Client: The target is 3-demethylubiquinone-9 3-methyltransferase, a bacterial protein.
Target sequence: MTFAVTTHLNFRGQARAALDFYQHVFGGEQTVMTYGAMGQAQLAGSPDHVIWGQVAAQDGFRIMAFDVQAGHDHDAGTNAFYVSLRGTSADAVRQRWEALAEGAAILQPIGPSAWSPLYGMLADKFGITWIVDVDPRS
The binder is a minibinder of 88 residues.
Starting binder sequence: SSDDARDRLARLLYEALRRAGLDLPPDAADALIEFVLAVKELRSEGNNEDFSPEFSQLMQAFMDFIREHNPGVSPSELVRVIEELMRQ

A model of the two together, with the target as the first chain:
Amino acid sequence: MTFAVTTHLNFRGQARAALDFYQHVFGGEQTVMTYGAMGQAQLAGSPDHVIWGQVAAQDGFRIMAFDVQAGHDHDAGTNAFYVSLRGTSADAVRQRWEALAEGAAILQPIGPSAWSPLYGMLADKFGITWIVDVDPRS
Amino acid sequence: SSDDARDRLARLLYEALRRAGLDLPPDAADALIEFVLAVKELRSEGNNEDFSPEFSQLMQAFMDFIREHNPGVSPSELVRVIEELMRQ
């Protein structure tokens, strides 16, 4: 199978802060390119806005983000999608949950469910909704 | 001409790599040159409305190529080199 799926989040000025946060939660390496550094400052509301960035960890976590250009619409939506984070270690899942929960709105407190020893749901401080659980087969 | 631009970019690339302490194999250096040329071509078309999606696709493809063929090279160091070349 040769398909890959990568989440690419859109912001209007918060992309670097979001990538800093996800690096804090997931670890790994952050890479950021700004409109200014790319010689494209005229396209953005600030030269420090992010034209492309990512956090990538060796455990397979990867997320990309950018800030929309000046004059382009940005609508984060309310419930178009959620991101599912499923791990095989309850300790690791709880650790990621506790970091994700910093500044979050808790939608379902993490705890046992009929389906998983750990399940929870939150909207993080950047407005991304996460469903977090331990794989019940682990 | 495109040949002159490529030759100039190659010289700038090797200077930037030397300053960064990076040692890219020839295939990775060629891929980086082609990547920068593609981004410059995208910019020069004057249609910035679609720049972010195509740029993201180019970045993802390039980063995947480097990770697959040159896994010891830091993405952050490569990004600094790309930024330097784009400012020229």
Every structure and every binding outcome we discuss is computed by a model; none has been measured at the bench. The first variant is R43H+N48W. R43 is on the binder's helix 2 and N48 is in the loop that follows. What do the two swaps do?

Consultant: Together they are predicted to be harmless, with no real gain either, so the starting design stays the best so far. In the start, R43 lies against the target's Q40, and H43 loses that contact. N48 hardly meets the target, whereas W48 rests on the target's L43 and its backbone hydrogen-bonds to Q69. Elsewhere, the binder's R87 drops its hydrogen bond to the backbone of A37. My inference is that the tryptophan's new hydrophobic contact is offset by what is lost at 43 and 87.

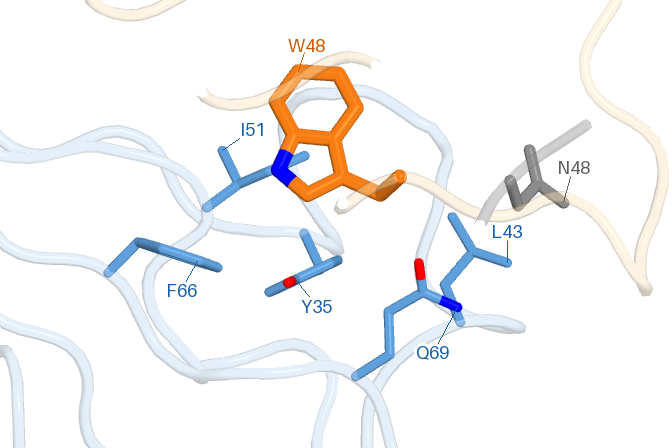
N48W in close-up, with the old side chain in gray, the new one in orange and the target's Y35, L43, I51, F66 and Q69 in blue. The close-ups each come from a single predicted structure, whose polar contacts are dashed; the description keeps to bonds found in a majority of the models.

Client: Back to the starting design, then, with M59A alone. M59 is on helix 3, against the target's M33 and W52. What happens when it shrinks?

Consultant: The variant ranks better and becomes the best design so far. A59 keeps W52 and gives up M33, but the binder's F35 now reaches M33, F51 gains Q40 and M63 gains T31. There are costs: Q60 loses a hydrogen bond to T6, S76 loses one to E29, and V79 lets go of T31. A plausible reading is that the smaller side chain leaves room for its neighbors to settle against the target.

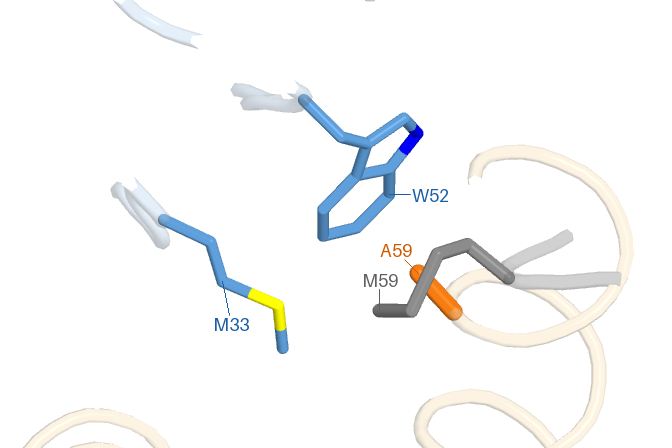
M59A beside the target's M33 and W52.

Client: With A59 kept, the next variant is D50E+F51Q+V79A. D50 is in the loop before helix 3, F51 starts that helix, and V79 is on helix 4. How does it fare?

Consultant: It ranks worse, so none of the three is kept. F51 had been touching Q40, L43 and I51, with a backbone hydrogen bond to Q69; Q51 only brushes A37. E50 loses the slight contacts D50 had with Q69 and H72, while A79 holds M33 and adds I51. The whole binder also sits differently on the target, so the loss can't be pinned on one swap. Trading an aromatic side chain for a polar one at 51 is a likely contributor.

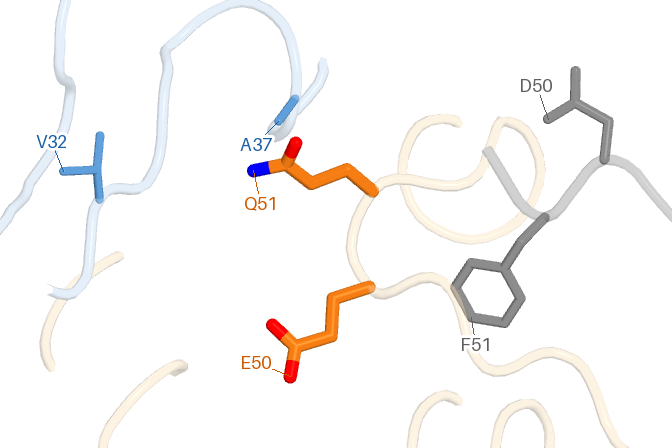
F51Q and D50E near the target's V32 and A37, with the old binder laid onto the new pose.

Client: Next, R43I+S52A on the best design so far. R43 still touches Q40, and S52, on helix 3, lies against F66. Helpful or harmful?

Consultant: Helpful: predicted affinity rises, and both swaps are carried forward. I43 stays against Q40 without needing a charge. A52 keeps F66, adds Q69, and its backbone now hydrogen-bonds to Q69. Alanine is less polar than serine, which probably suits the aromatic face of F66, though the two swaps were never separated.

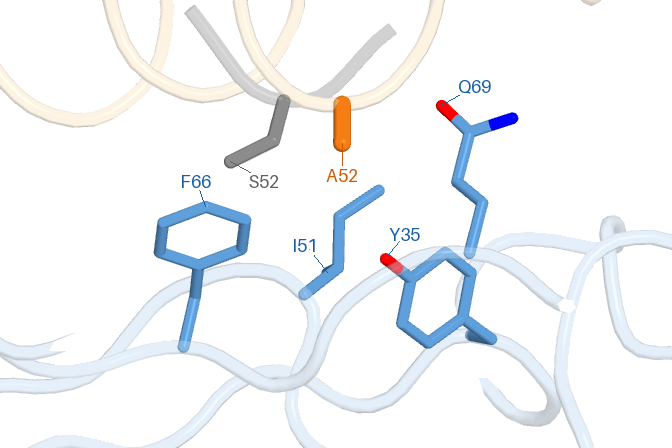
S52A with the target's Y35, I51, F66 and Q69.

Client: Now N48H+E49D+A59M. N48 has by this point picked up L43 and a backbone hydrogen bond to Q69, E49 beside it only grazes Q69 and H72, and the third swap puts methionine back at 59. What is the prediction?

Consultant: A large predicted loss, so all three are dropped. The loop looks intact: H48 keeps both of its contacts, and the backbone of D49 gains a hydrogen bond to H72. M59 recovers M33 while holding W52, but F35 loses M33, Q60 loses W52 and M63 loses T31. Those lost neighbors suggest that the bulkier methionine crowds the site, although the variant doesn't isolate it.

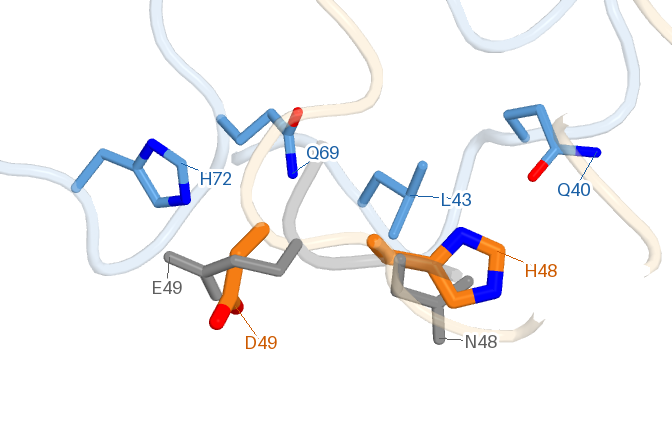
N48H and E49D beside the target's Q40, L43, Q69 and H72.

Client: Then A52P+F55Y+R67K, all on helix 3. A52 meets F66 and Q69, F55 sits among M33, M38, I51 and W52, and R67 is close to the target's R62, which has the same charge. Does this variant improve binding?

Consultant: No, it is predicted to impair binding badly, and the best design so far is unchanged. The model can't place this binder with confidence, so there are no new contacts to compare. Proline restricts the backbone, and the backbone at 52 was hydrogen-bonded to Q69, so A52P is a reasonable suspect. F55Y, which brings a polar hydroxyl into a hydrophobic pocket, can't be cleared. R67K merely keeps the positive charge near R62.

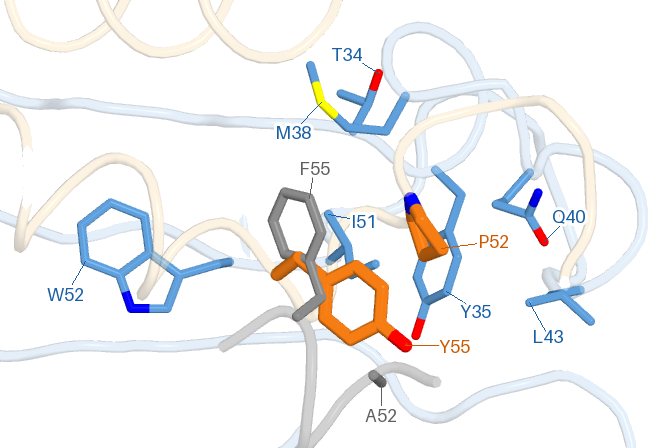
F55Y and A52P, laid onto the earlier design's pose, with the target's T34, Y35, M38, Q40, L43, I51 and W52.

Client: Take F51Q+E83N next. F51 touches Q40, L43 and I51, and E83 on helix 4 lies against A37. What do these swaps do?

Consultant: The variant ranks far worse and is set aside. Once more the model gives no trustworthy placement, so the fate of each contact is unknown. Glutamine can't replace the hydrophobic, aromatic surface that F51 offers L43 and I51, which may explain much of the drop. E83N came along with it, so its share remains open.

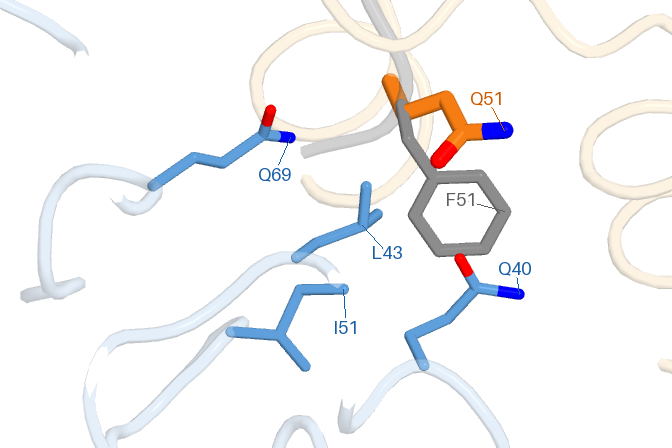
F51Q near the target's Q40, L43, I51 and Q69.

Client: What about E49D+F55V+P75K? E49 is the loop residue near Q69 and H72, F55 fills the space between M33, M38, I51 and W52, and P75 opens helix 4 against E29 and T31.

Consultant: Predicted affinity falls steeply, and nothing is carried forward. With no reliable pose, the contacts can't tell us which swap matters most. Valine is hydrophobic but much smaller than phenylalanine, so it probably leaves that four-residue pocket underfilled. The lysine at 75 would bring a positive charge toward the negative E29, yet that doesn't rescue the variant.

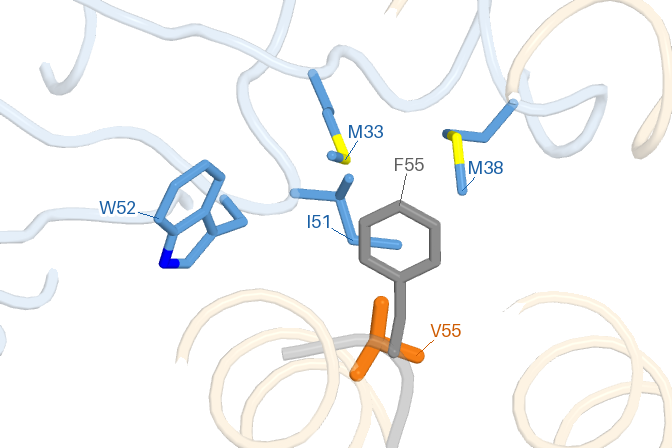
F55V among the target's M33, M38, I51 and W52.

Client: Now A52D+F55L. One puts a negative charge where A52 meets F66 and Q69; the other keeps a hydrophobic but non-aromatic side chain at 55. How does the pair rank?

Consultant: Far worse, so A52 and F55 both stay. The model again fails to commit to a binding arrangement. A charged aspartate is a poor match for the ring of F66, which is the simplest inference, but leucine also gives up the aromatic ring at 55, and the pair can't be split.

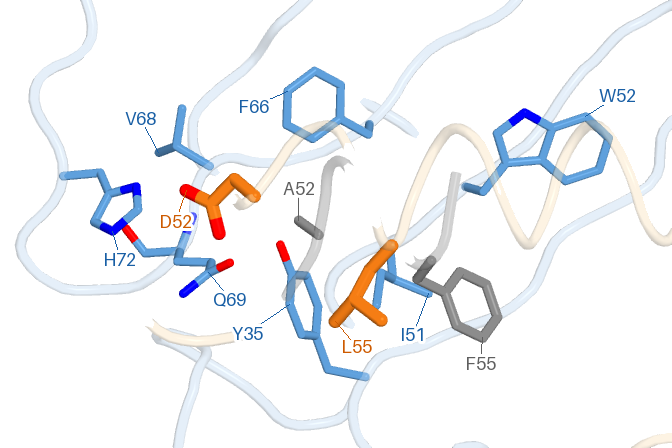
A52D and F55L, laid onto the earlier design's pose, with the target's Y35, I51, W52, F66, V68, Q69 and H72.

Client: Two helix 4 positions next: S76R+E83V. S76 only grazes E29 now, and E83 rests on A37. Do these swaps matter?

Consultant: Hardly: they are predicted to be harmless, and with no gain the best design so far stands. R76 makes no steady contact, despite the negative charge on E29. V83 still rests on A37, so that contact doesn't seem to depend on glutamate's charge.

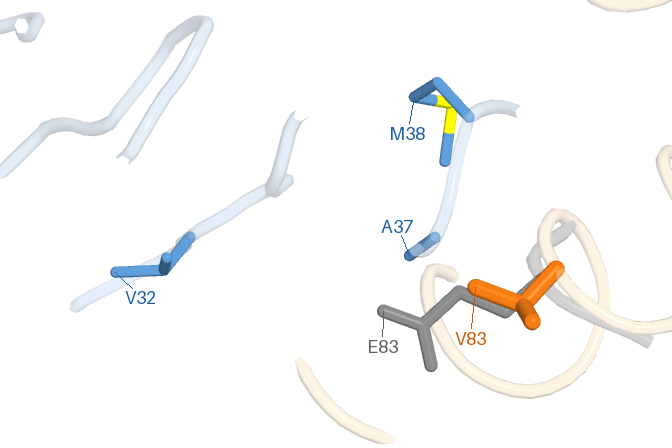
E83V beside the target's V32, A37 and M38.

Client: Then F51L+Q60R+E83K. F51 becomes leucine, Q60 on helix 3 gives up its place against W52 and M64, and E83 turns from negative to positive. What is the outcome?

Consultant: It is predicted to be very harmful, and all three swaps are rejected. No confident complex comes out of the model. Leucine is hydrophobic but lacks the ring of F51, while Q60R brings a charge next to W52 and M64. Either could hurt, as could E83K, and nothing here separates them.

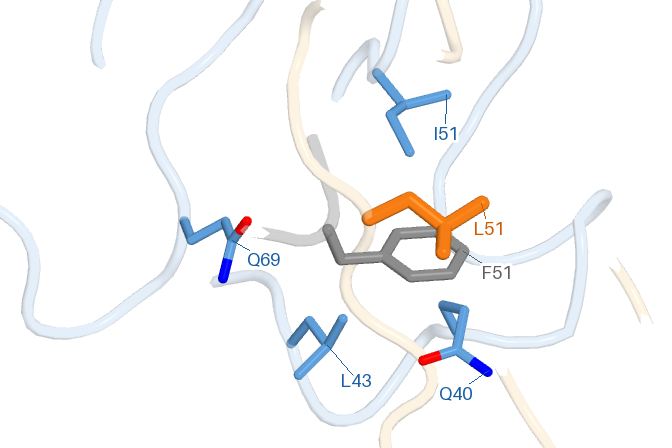
F51L, laid onto the earlier design's pose, with the target's Q40, L43, I51 and Q69.

Client: What of F35I+A59L+E83L? F35, on helix 2, touches M33, A59 touches W52, and E83 touches A37. All three become branched hydrophobics.

Consultant: The variant ranks far worse, even though it adds hydrophobic surface. L59 reaches M33 as well as W52, and L83 trades A37 for M33 and M38. In exchange, I35 loses M33, N48 loses both L43 and its hydrogen bond to Q69, and F51 swaps Q40 for Q69. D50 also moves against F66 and H72. I infer that the extra bulk shifts the binder away from its better fit, without knowing which swap leads.

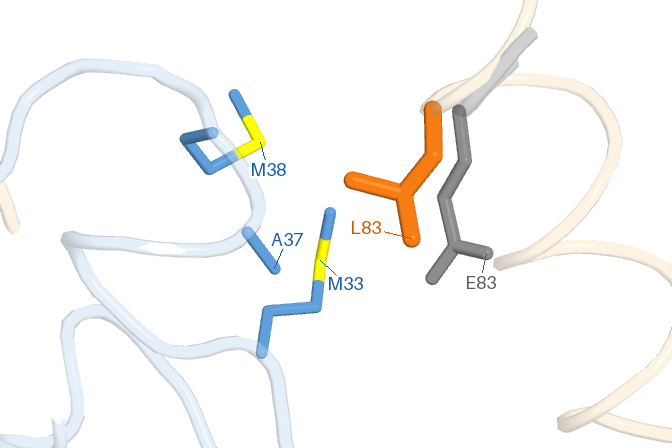
E83L near the target's M33, A37 and M38, with the old binder laid onto the new pose.

Client: E49D by itself, then. It only shortens an acidic side chain in the loop near Q69 and H72. Does it change anything?

Consultant: Nothing of note; it is predicted to be harmless, and E49 stays. D49 has the same faint contacts with Q69 and H72, and the charge is the same. This also makes E49D an unlikely main cause of the losses in the earlier variants that carried it.

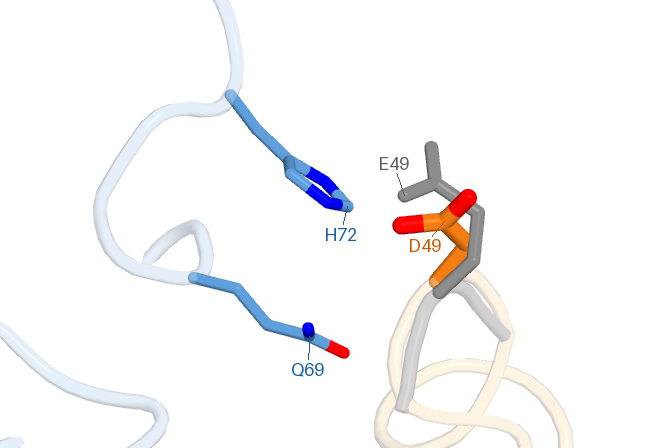
E49D beside the target's Q69 and H72.

Client: Next is F35L+N48K+E49D. F35 touches M33, and N48 holds L43 and, through its backbone, Q69. How does this one do?

Consultant: Badly: a large predicted loss, with none of it kept. L35 no longer reaches M33, K48 only skims Q69, and M63 loses T31. There are gains, with A52 meeting Y35, P53 meeting F66, S56 meeting W52 and the D49 backbone bonding to H72, but they don't compensate. Since E49D alone is harmless, suspicion falls on the other two; a charged lysine is a poor partner for L43.

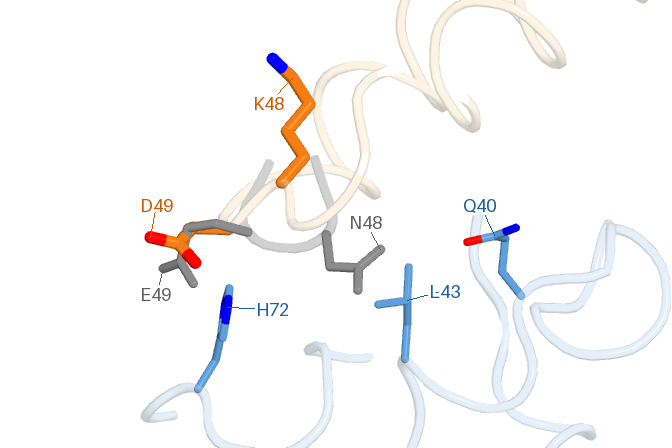
N48K and E49D with the target's Q40, L43 and H72.

Client: Now P53M+E54G+S76T. P53, on helix 3, barely meets Q69, E54 beside it has no steady contact, and S76 grazes E29. Gain or loss?

Consultant: A predicted gain, and all three swaps join the best design so far. M53 now lies against F66, and its neighbor A52 also meets Y35. G54 touches the target no more than E54 did, and T76 merely brushes Q30. The likeliest source of the gain is methionine's hydrophobic contact with F66, though the three were only tried together.

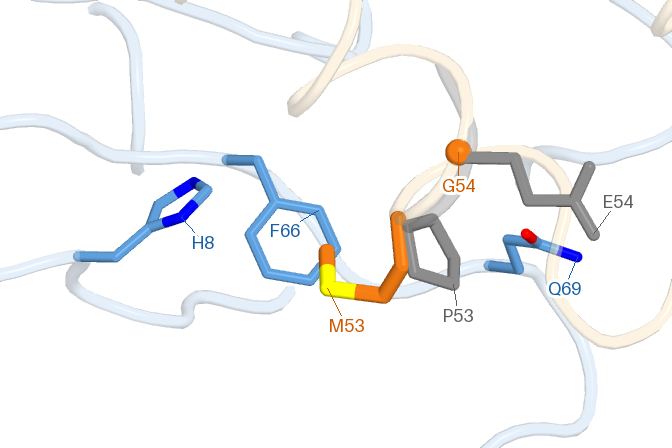
P53M and E54G beside the target's H8, F66 and Q69.

Client: Finally, A59M+S74K on that design. S74, in the loop before helix 4, has no steady contact at present. What is predicted?

Consultant: It ranks far worse, so A59 and S74 stay. M59 takes M33 again and keeps W52, but F35 loses M33, Q60 loses W52 and I82 loses M38. K74 only skims E29, and T76 gains a hydrogen bond to E29. Crowding by the larger side chain fits here too, with S74K's part unknown.

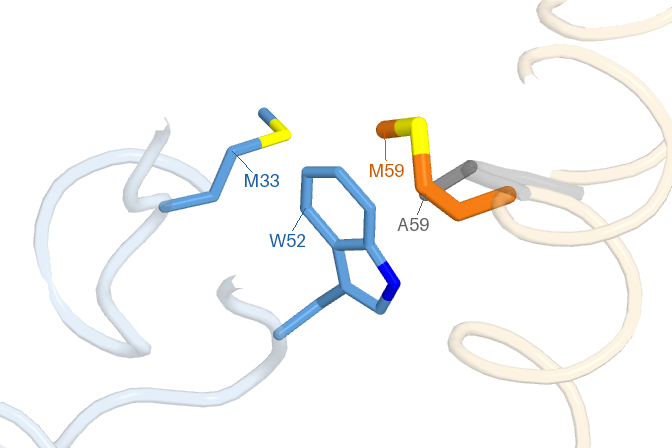
A59M with the target's M33 and W52.

Client: Which design is the overall best, then?

Consultant: The one carrying R43I, S52A, P53M, E54G, M59A and S76T, which ranks far better than the start.
Final binder sequence: SSDDARDRLARLLYEALRRAGLDLPPDAADALIEFVLAVKELISEGNNEDFAMGFSQLAQAFMDFIREHNPGVSPTELVRVIEELMRQ

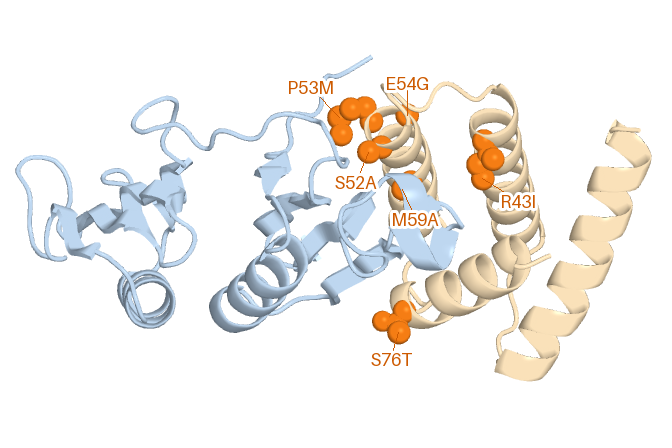
The whole final complex, with the target in pale blue, the binder in pale orange and the side chains that differ from the start as orange spheres.

Client: What does this target want from a binder?

Consultant: The predictions favor a hydrophobic helix 3 with the right sizes in the right places. Phenylalanine at 55 fills the pocket of M33, M38, I51 and W52; tyrosine, valine and leucine all appear in variants that rank far worse, though never alone. Phenylalanine at 51 serves Q40, L43 and I51, and the variants with glutamine or leucine there all lose.

Position 59 wants to be small. Alanine helps on its own, and each variant that puts methionine or leucine back falls far behind. Position 52 also favors alanine beside F66 and Q69; proline and aspartate are best avoided. Methionine at 53 looks useful against F66, with the doubt that it arrived in company.

On helix 2, keep phenylalanine at 35 to reach M33, since the variants with isoleucine or leucine do poorly. Isoleucine at 43 is enough for Q40. In the loop, asparagine at 48 serves L43 and Q69, and lysine there is a risk, while 49 accepts either acid. On helix 4, position 83 tolerates valine against A37, but asparagine, lysine and leucine there appear only in losing combinations.

Above all, avoid putting charge or polarity where the target is hydrophobic, and don't assume that more bulk means a better predicted fit.